Recognition of a YokE-like PH domain by an antibody Fv

A binding site spread across β-strands and their loops poses a mixed chemical problem. Aromatic and aliphatic side chains lie among charged ones, and a partner must cover the former while compensating the latter for the water they lose. The target here, a YokE-like PH domain-containing protein from Bacillaceae, presented such a surface. All structures and binding effects described were computed, and would need confirming by experiment.

Target sequence: MQFIAKQPYVKVVRQVSVLEQKDTEEQRYMYLYEDKIVTRYREFSIEDVMDISYRLTGKKEKGMLYLHTLKGVYAYIIKSSPEQFIDAFKARTHSTIHRN

Starting antibody Fv: VH: QVQLVESGGGVVRPGRSLRLSCAASGFTFSDYTMNWVRQAPGKGLEWVAYIMAGTSYKYYRDSVKGRFTISRDDSKNTLYLQMNSLRTEDTAVYYCARIPEPSDYILEGGKYMDVWGLGTTVTVSS VL: DIVMTQSPLSLSVTPGEPASISCRSSQSFDNPDVSYSLDWYLQKPGHSPQLLIYLGSNRASGVPDRFSGSGSGTEYTLKISRVEAEDVGVYYCMQSTLFPFTFGQGTKLEIK

Computed backbone of the complex, before any changes:
């Protein structure tokens, strides 16, 4: 199955030692398919994802990406603009706006 | 000085409405996701709703969906909770609380509440 | 809904002695993709809640280092290494990863 778009995100891994607490980052990716978004450990049906939003920090090099679902808002640390990923998502989901 | 002050509580009969306000000061209100949390007399804390910064997405606990509306006016630094069709089980102290803004030095996916308001009391009784 | 269960619900502690409060969740809310939010709040008598510990183990600003948080999966602990009179109040754990956000039922700490 071919993906439509890819968004890098990071997982902060906290390591505690005798001397200090140290955070490291693991590079991960989320993939947009026609019917789902797939992360390292989760799949989200497109119909369950109501929207994707993001916020960049003051230096605009880092930020948070948010998947808005009925079960929760899933937040992912990003280091690159998600605008292309979000545009691709919106192009796939515009017909889901109709309600009862 | 970061501060949140709630107002608009009172005593009402079941089925009536109240609007709570939360006045924010000492920080850039428009950058912060905001919550309402309530506490019934002699009981523990219960999350009610939150409203995200920027996107204005709103989320509610099931027991208040369709009856309560969270909103914000960033130009007035004020958070609101419109409470319609009030029930006796809505009797509580209502707190507003903020979720910290992500920064270049602090990135987190958590939704912990670092500043709480003083609370306003809502009593729903016949 | 994730049910957060605190133990004990009440405890009396001699000043200077340690205290420990546990919080168990009905299911894991760890998200291996992102950080999870298991937080601890203190509500002193007559006051609003205040943040003590966020994201499992981080102390909030101004919180003394005698407070510490630990845990993973479904089991979490708040420890106070030496209880002081100002620590009196009700302690709540909270998860804010999955909707609805849920608190434990609270643990009342009193001084003997």
């Amino acid at each position: 199955m071919q993906f439509i778009a890819k968004q890098p995100y990071v997982k902060v891994v906290r390591q505690v030692s005798v001397l200090e607490q140290k955070d490291t980052e693991e590079q991960r990716y989320m993939y947009l398919y026609e019917d789902k978004i797939v992360t390292r450990y989760r799949e989200f049906s497109i119909e369950d994802v109501m929207d994707i939003s993001y916020r960049l920090t003051g230096k605009k090099e880092k930020g948070m990406l948010y998947l808005h679902t009925l079960k929760g808002v899933y937040a992912y640390i990003i280091k690159s603009s998600p605008e292309q990923f979000i545009d691709a998502f919106k192009a796939r989901t515009h017909s889901t706006i109709h309600r009862n | 000085q970061v501060q949140l002050v709630e107002s608009g509580g009172g005593v009402v009969r079941p089925g009536r409405s109240l609007r709570l306000s939360c006045a924010a000061s000492g920080f850039t209100f428009s950058d912060y996701t905001m919550n309402w949390v309530r506490q019934a007399p002699g009981k523990g804390l219960e999350w009610v709703a939150y409203i995200m910064a920027g996107t204005s997405y709103k989320y509610y606990r099931d027991s208040v969906k369709g009856r309560f509306t969270i909103s914000r006016d960033d130009s007035k630094n004020t958070l609101y909770l419109q409470m319609n069709s009030l029930r006796t089980e809505d009797t509580a102290v209502y707190y507003c609380a903020r979720i910290p803004e992500p920064s270049d030095y602090i990135l987190e996916g958590g939704k912990y509440m670092d500043v709480w308001g003083l609370g306003t009391t809502v009593t729903v009784s016949s | 809904d994730i049910v957060m269960t605190q133990s004990p619900l009440s405890l009396s502690v001699t000043p200077g002695e340690p205290a420990s409060i546990s919080c168990r969740s009905s299911q894991s809310f760890d998200n291996p993709d992102v950080s999870y939010s298991l937080d601890w709040y203190l509500q002193k008598p007559g006051h609003s809640p205040q943040l003590l510990i966020y994201l499992g183990s981080n102390r909030a600003s101004g919180v003394p280092d005698r407070f510490s948080g630990s845990g993973s999966g479904t089991e979490y602990t708040l420890k106070i290494s030496r209880v002081e009179a100002e620590d009196v109040g009700v302690y709540y754990c909270m998860q804010s990863t999955l909707f609805p956000f849920t608190f434990g039922q609270g643990t009342k700490l009193e001084i003997k």

Numbering runs sequentially along each chain. Binder residues are marked heavy or light, and unmarked residues belong to the target. At the start, heavy CDR2 lay against D51, Y66, H68 and V73, while heavy CDR3 reached R55, K62, M64 and I77. Light CDR1 met the region around K11, R28 and Y41, and light CDR3 the turn at K71. A script chose the swaps, applying each set to the best design so far, the parent sequence.

Trial 1 made heavy A53F/Y105W. The alanine, in CDR2, only grazed R55, and the tyrosine, in CDR3, had no lasting contact. With these swaps in place, the binder was predicted to outperform the starting design, and it became the parent sequence. Heavy F53 lay against R55 and Y66 while heavy W105 found no steady partner, which suggested, without proving, that the phenyl ring supplied the gain.

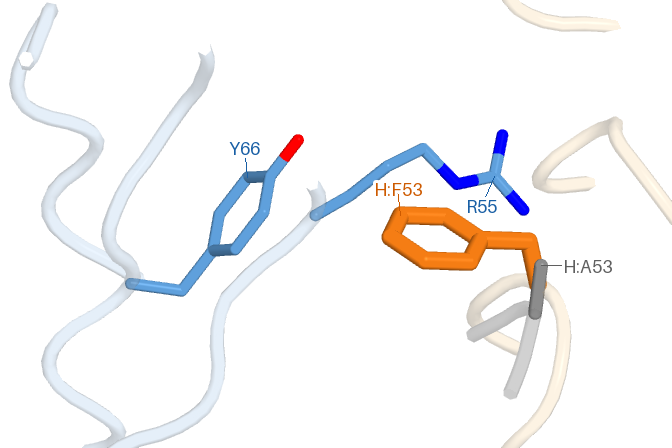
Heavy A53F beside R55 and Y66, with the old side chain gray, the new one orange and target residues blue. The close-ups each come from a single predicted structure, whose polar contacts are dashed; the text counts only contacts that most of the models share.

Trial 2 made heavy Y57F/L107E. The tyrosine hydrogen-bonded to D51 and touched S53 and H68; the leucine rested on K62, G63 and I77. The predicted result was a large setback, and the pair was dropped. The variant could not be placed reliably on the target, so the costs of removing a hydroxyl or putting a charge near I77 remained conjecture.

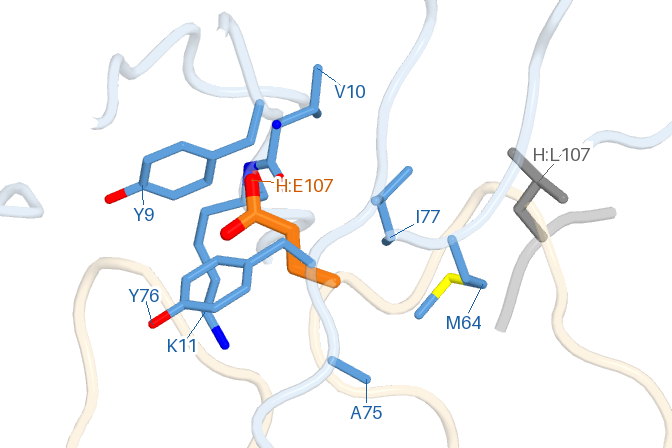
Heavy L107E, overlaid on the earlier pose, with target residues including M64, Y76 and I77.

Trial 3 combined heavy Y57N, at the same partner of D51, with light L98I, where leucine brushed K71 and Y74. This variant was expected to bind more loosely and was set aside. The isoleucine remained peripheral, while the asparagine hydrogen-bonded to H68, probably being too short to reach D51.

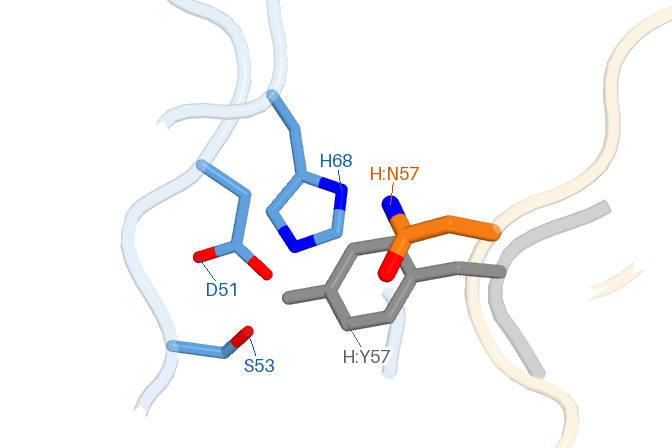
Heavy Y57N with D51, S53 and H68.

Trial 4 made heavy S30A/Y59F. The serine skimmed R55; the tyrosine hydrogen-bonded to H68 and leaned on V73. The complex was predicted to be far less stable, and the parent sequence stood. No dependable structure emerged, though loss of the tyrosine hydroxyl was a plausible cause.

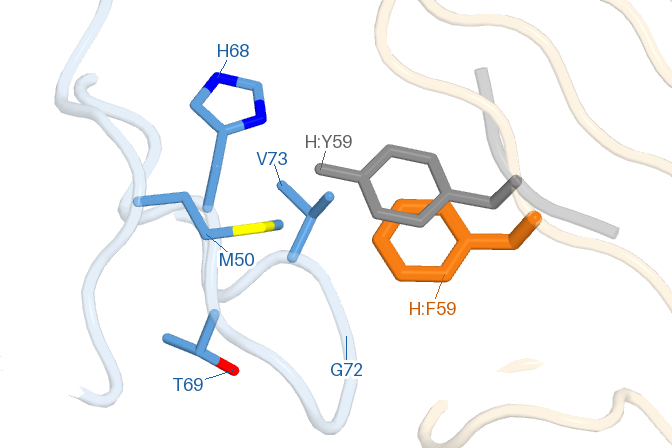
Heavy Y59F with M50, H68, T69, G72 and V73.

Trial 5 paired heavy M52F with light L98E. The methionine lay on Y66 and H68, and the leucine at the fringe of K71 and Y74. With both in place, the binder far outperformed the parent sequence in the prediction and replaced it. Heavy F52 added V73 to its contacts, light E98 settled against K71, and heavy Y59 moved its hydrogen bond to the T69 backbone. A rigid ring among aromatic neighbours and an acid beside a lysine may both have helped.

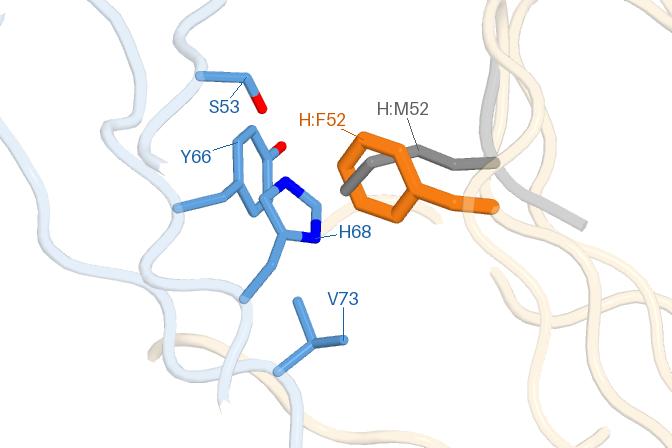
Heavy M52F with S53, Y66, H68 and V73.

Trial 6 made light N31Q/E98D. The asparagine just reached Y41, and the glutamate lay along K71. The computed outcome was a setback, so neither was kept. The glutamine stayed marginal, while the aspartate left K71 and hydrogen-bonded to Y74. Since charge was conserved, reach seemed to matter.

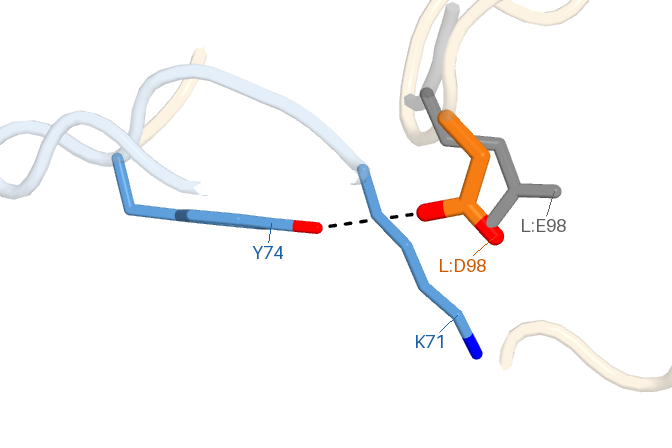
Light E98D with K71 and Y74.

Trial 7 made heavy F53A/W105F. The phenylalanine covered R55 and Y66, and the tryptophan by now rested on R14. The variant was predicted to bind far more loosely and was discarded. Neither replacement held a steady contact. Aromatic faces pair well with arginine, and giving up that pairing at either position could have been costly.

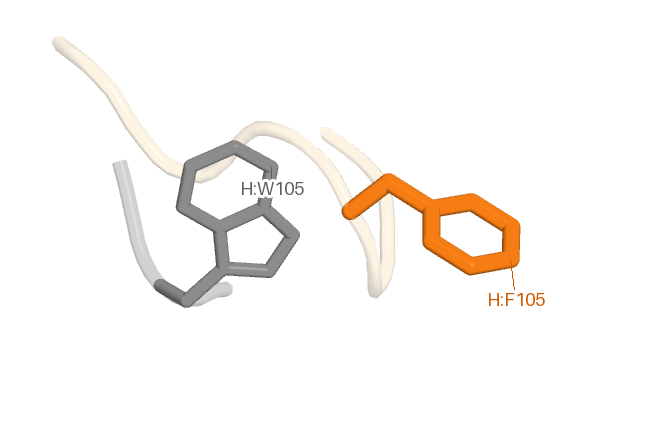
Heavy W105F, with the old binder overlaid on the new pose and no target residue near enough to draw.

Trial 8 made heavy F52M/W105F, replacing the ring on Y66, H68 and V73 and the indole on R14. The modelled complex was far less stable, and the parent sequence remained. The methionine missed V73, and the new phenylalanine merely grazed V12. Because this trial and the preceding one shared heavy W105F, neither isolated its CDR2 swap.

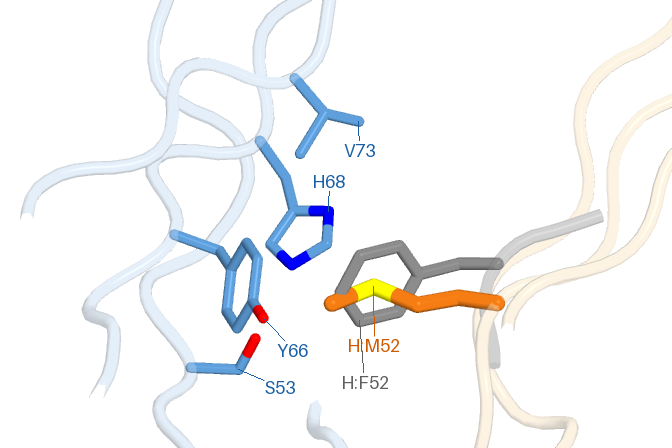
Heavy F52M with S53, Y66, H68 and V73.

Trial 9 joined heavy L107Y to light D33E. The leucine no longer had a steady partner; the aspartate formed a salt bridge with R28 and touched Y41. With these swaps, the binder was predicted roughly to match the parent sequence, which was retained. The glutamate preserved the aspartate's contacts and the tyrosine only skimmed M64 and I77, apparently changing little.

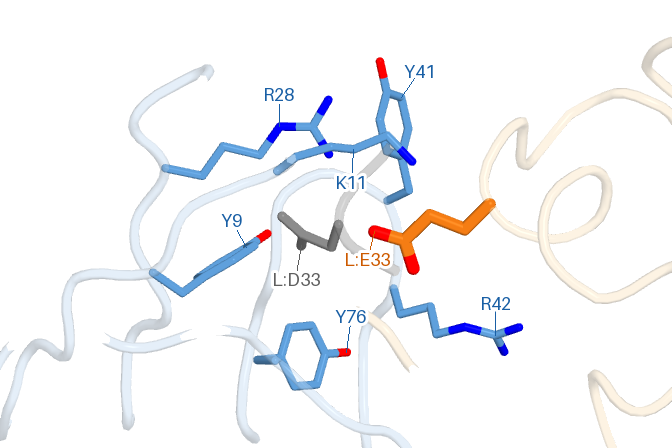
Light D33E near Y9, R28 and Y41, with the old binder overlaid on the new pose.

Trial 10 made heavy D104N/I106Y. The aspartate was salt-bridged to K62, and the isoleucine touched R14. In the prediction this was an essentially neutral change, and it was not carried forward. The asparagine brushed I77 and the tyrosine had no settled contact, suggesting that the lost interactions had been worth little.

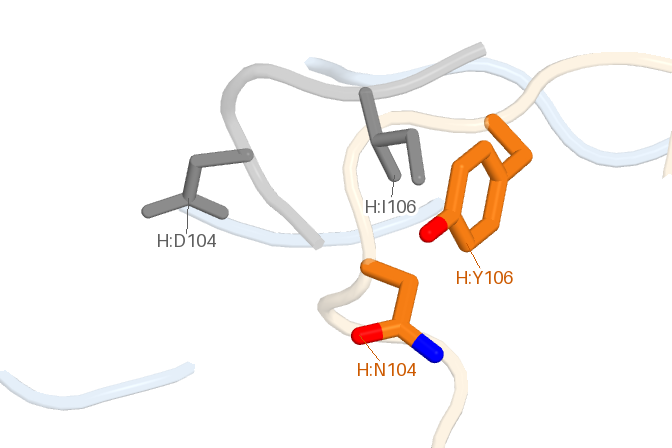
Heavy D104N/I106Y, with the old binder overlaid on the new pose and no target residue near enough to draw.

Trial 11 combined heavy F52Y/D104Y/W105L with light S35I. The heavy residues engaged the Y66 patch, K62 and R14 respectively; the serine had no regular partner. The variant was expected to bind much more loosely and was rejected. Heavy Y52 hydrogen-bonded to S53 but left V73, and heavy Y104 spread over V12, K62 and I77. Heavy L105 scarcely reached R14, and light E98 lost K71. The losses presumably outweighed the gains, though no single swap could be blamed.

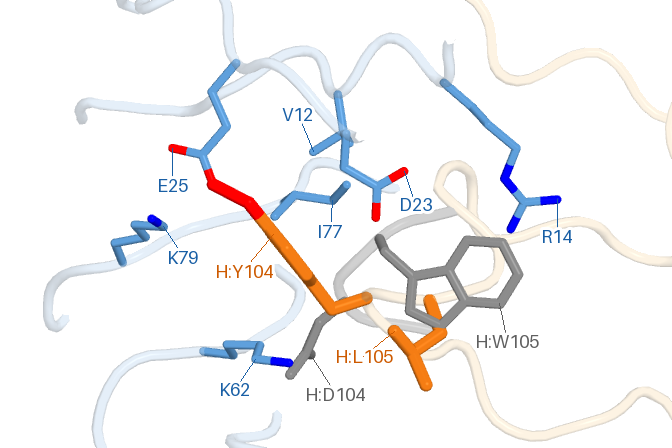
Heavy D104Y/W105L with target residues including V12, R14, K62 and I77.

Trial 12 made heavy Y57H/E101V. The tyrosine bonded to D51 and lay on H68; the glutamate touched R55 and hydrogen-bonded to Y66. The complex was predicted to be about as stable as before, leaving the parent sequence unchanged. The valine kept only R55, but the histidine reproduced the tyrosine's contacts, so a ring able to donate a hydrogen bond seemed sufficient there.

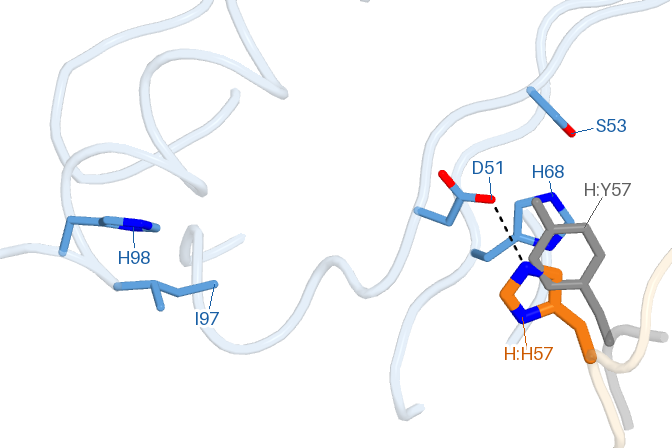
Heavy Y57H with target residues including D51, S53 and H68.

Trial 13 made light E98L/F99R. The glutamate lay against K71, while the phenylalanine touched G72 and bonded to K71 backbone to backbone. So altered, the binder fell far short of the parent sequence in the prediction and was dropped. The arginine kept those contacts and added hydrogen bonds to the T69 and L70 backbone, but heavy Y59 lost its own bond to T69, and the leucine hardly met K71. Competition for the turn or loss of the acid could have been responsible.

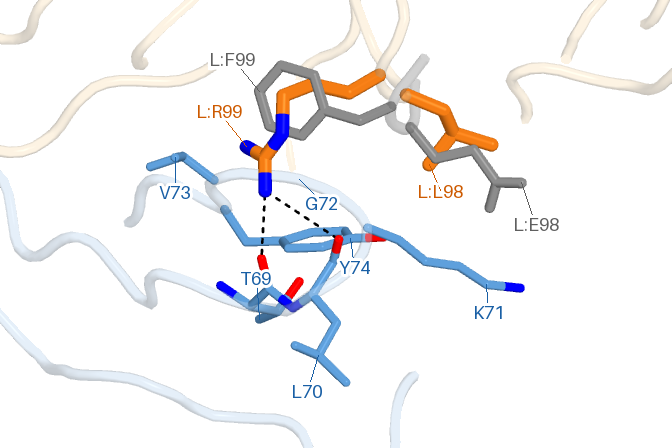
Light E98L/F99R with the target segment from T69 to Y74.

Trial 14 paired heavy Y50W with light S35D. The tyrosine sat on V73, and the serine lacked a stable contact. The computed result was a large setback, and both were discarded. The tryptophan still met V73 and the aspartate gained a salt bridge to K11, yet heavy F52 lost V73 and heavy Y59 lost M50. The bulkier ring may have crowded its neighbours.

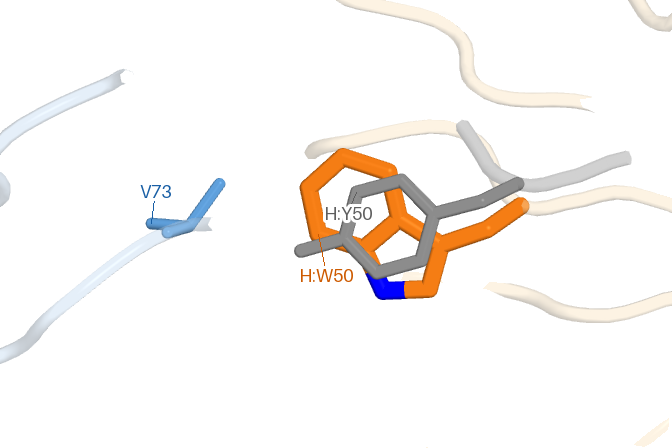
Heavy Y50W with V73.

Trial 15 combined heavy Y57R/D104S with light P32V/T97S. The old residues engaged, in order, D51 and H68, K62, Y41, and Y74. The variant was predicted to bind more loosely and was not adopted. Heavy R57 formed a salt bridge with D51, heavy S104 gave up K62, light V32 traded Y41 for a backbone bond to K11, and light S97 kept Y74. A flexible cation was perhaps a poor substitute for a polar ring, although the other swaps clouded that reading.

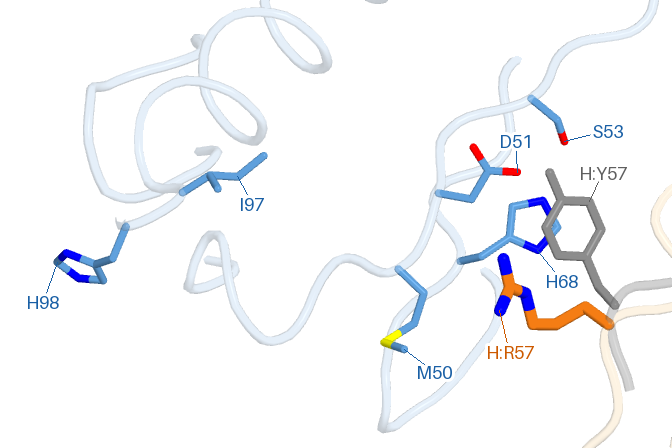
Heavy Y57R with target residues including M50, D51, S53 and H68.

Trial 16 joined heavy I106Y/E108S to light D33E/V34S. The isoleucine touched R14, the glutamate was salt-bridged to K11 and the aspartate to R28, and the valine grazed K11. The complex was predicted to be more stable, and this became the parent sequence. Heavy Y106 covered V12 and R14, and heavy S108 met M64. Light E33 kept R28 and hydrogen-bonded to Y9, while light S34 bonded to R42. Heavy I106Y and light D33E had each appeared in neutral trials, so the gain probably involved the serines or the combination.

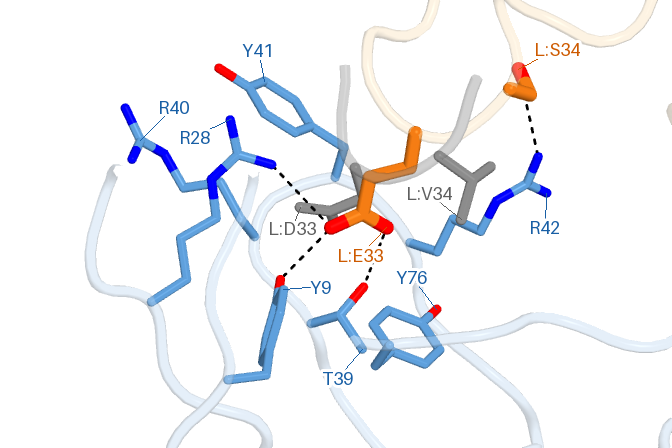
Light D33E/V34S with target residues including Y9, R28, Y41 and R42.

Trial 17 made heavy D31W/W105D. The aspartate now formed a salt bridge with R55, and the tryptophan lay across K62, I77 and K79. With these swaps, the binder was predicted to underperform the parent sequence by a wide margin, and they were dropped. Heavy W31 only brushed R55, and heavy D105 found no steady partner despite the nearby lysines. Both the lost ion pair and the lost nonpolar cover may have counted.

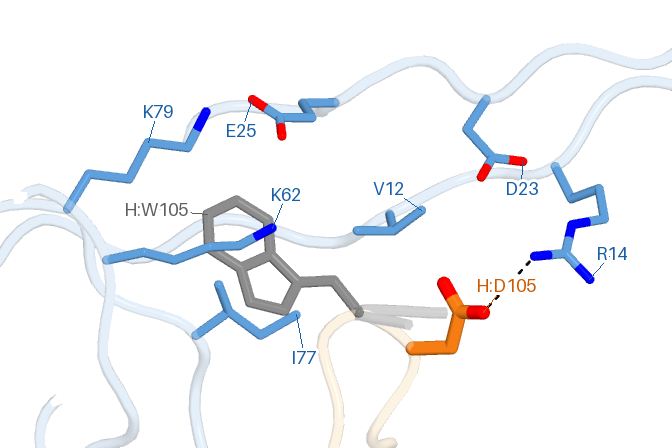
Heavy W105D with target residues including R14, K62, I77 and K79.

The best design overall came from trial 16 and carried heavy M52F/A53F/Y105W/I106Y/E108S and light D33E/V34S/L98E. It was predicted to bind far better than the starting Fv, with a confidently modelled interface.

Final sequence: VH: QVQLVESGGGVVRPGRSLRLSCAASGFTFSDYTMNWVRQAPGKGLEWVAYIFFGTSYKYYRDSVKGRFTISRDDSKNTLYLQMNSLRTEDTAVYYCARIPEPSDWYLSGGKYMDVWGLGTTVTVSS VL: DIVMTQSPLSLSVTPGEPASISCRSSQSFDNPESSYSLDWYLQKPGHSPQLLIYLGSNRASGVPDRFSGSGSGTEYTLKISRVEAEDVGVYYCMQSTEFPFTFGQGTKLEIK

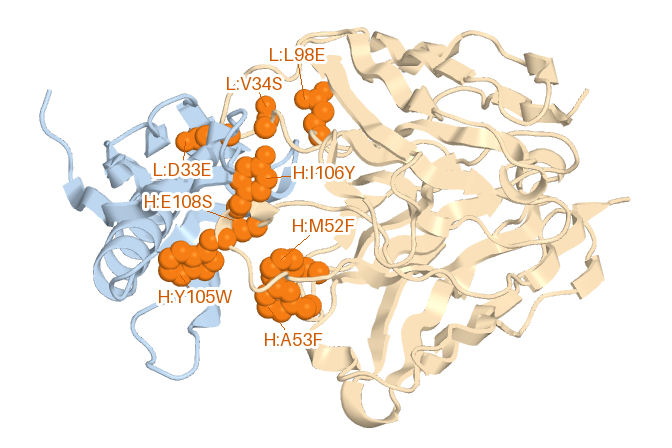
The whole final complex, with the target pale blue, the binder pale orange and side chains that differ from the start as orange spheres.

The predictions favored an aromatic core over R55, Y66, H68 and V73, built from phenylalanines at heavy 52 and 53 and tyrosines at heavy 50 and 59. Beside it, heavy 57 was best served by a ring able to hydrogen-bond to D51, either tyrosine or histidine, and heavy 105 by tryptophan. The basic rim was matched by acids, with heavy D31 at R55, aspartate or glutamate at light 33 for R28, and glutamate at light 98 for K71. Serines at heavy 108 and light 34 accompanied a further gain. Since swaps always came in groups, each preference remained an inference. The predictions disfavored shrinking the rings at heavy 53 or 105, enlarging those at heavy 50 or 52, stripping the hydroxyl from heavy 57 or 59, shortening or neutralizing light 98, and gaining a salt bridge at the expense of aromatic packing.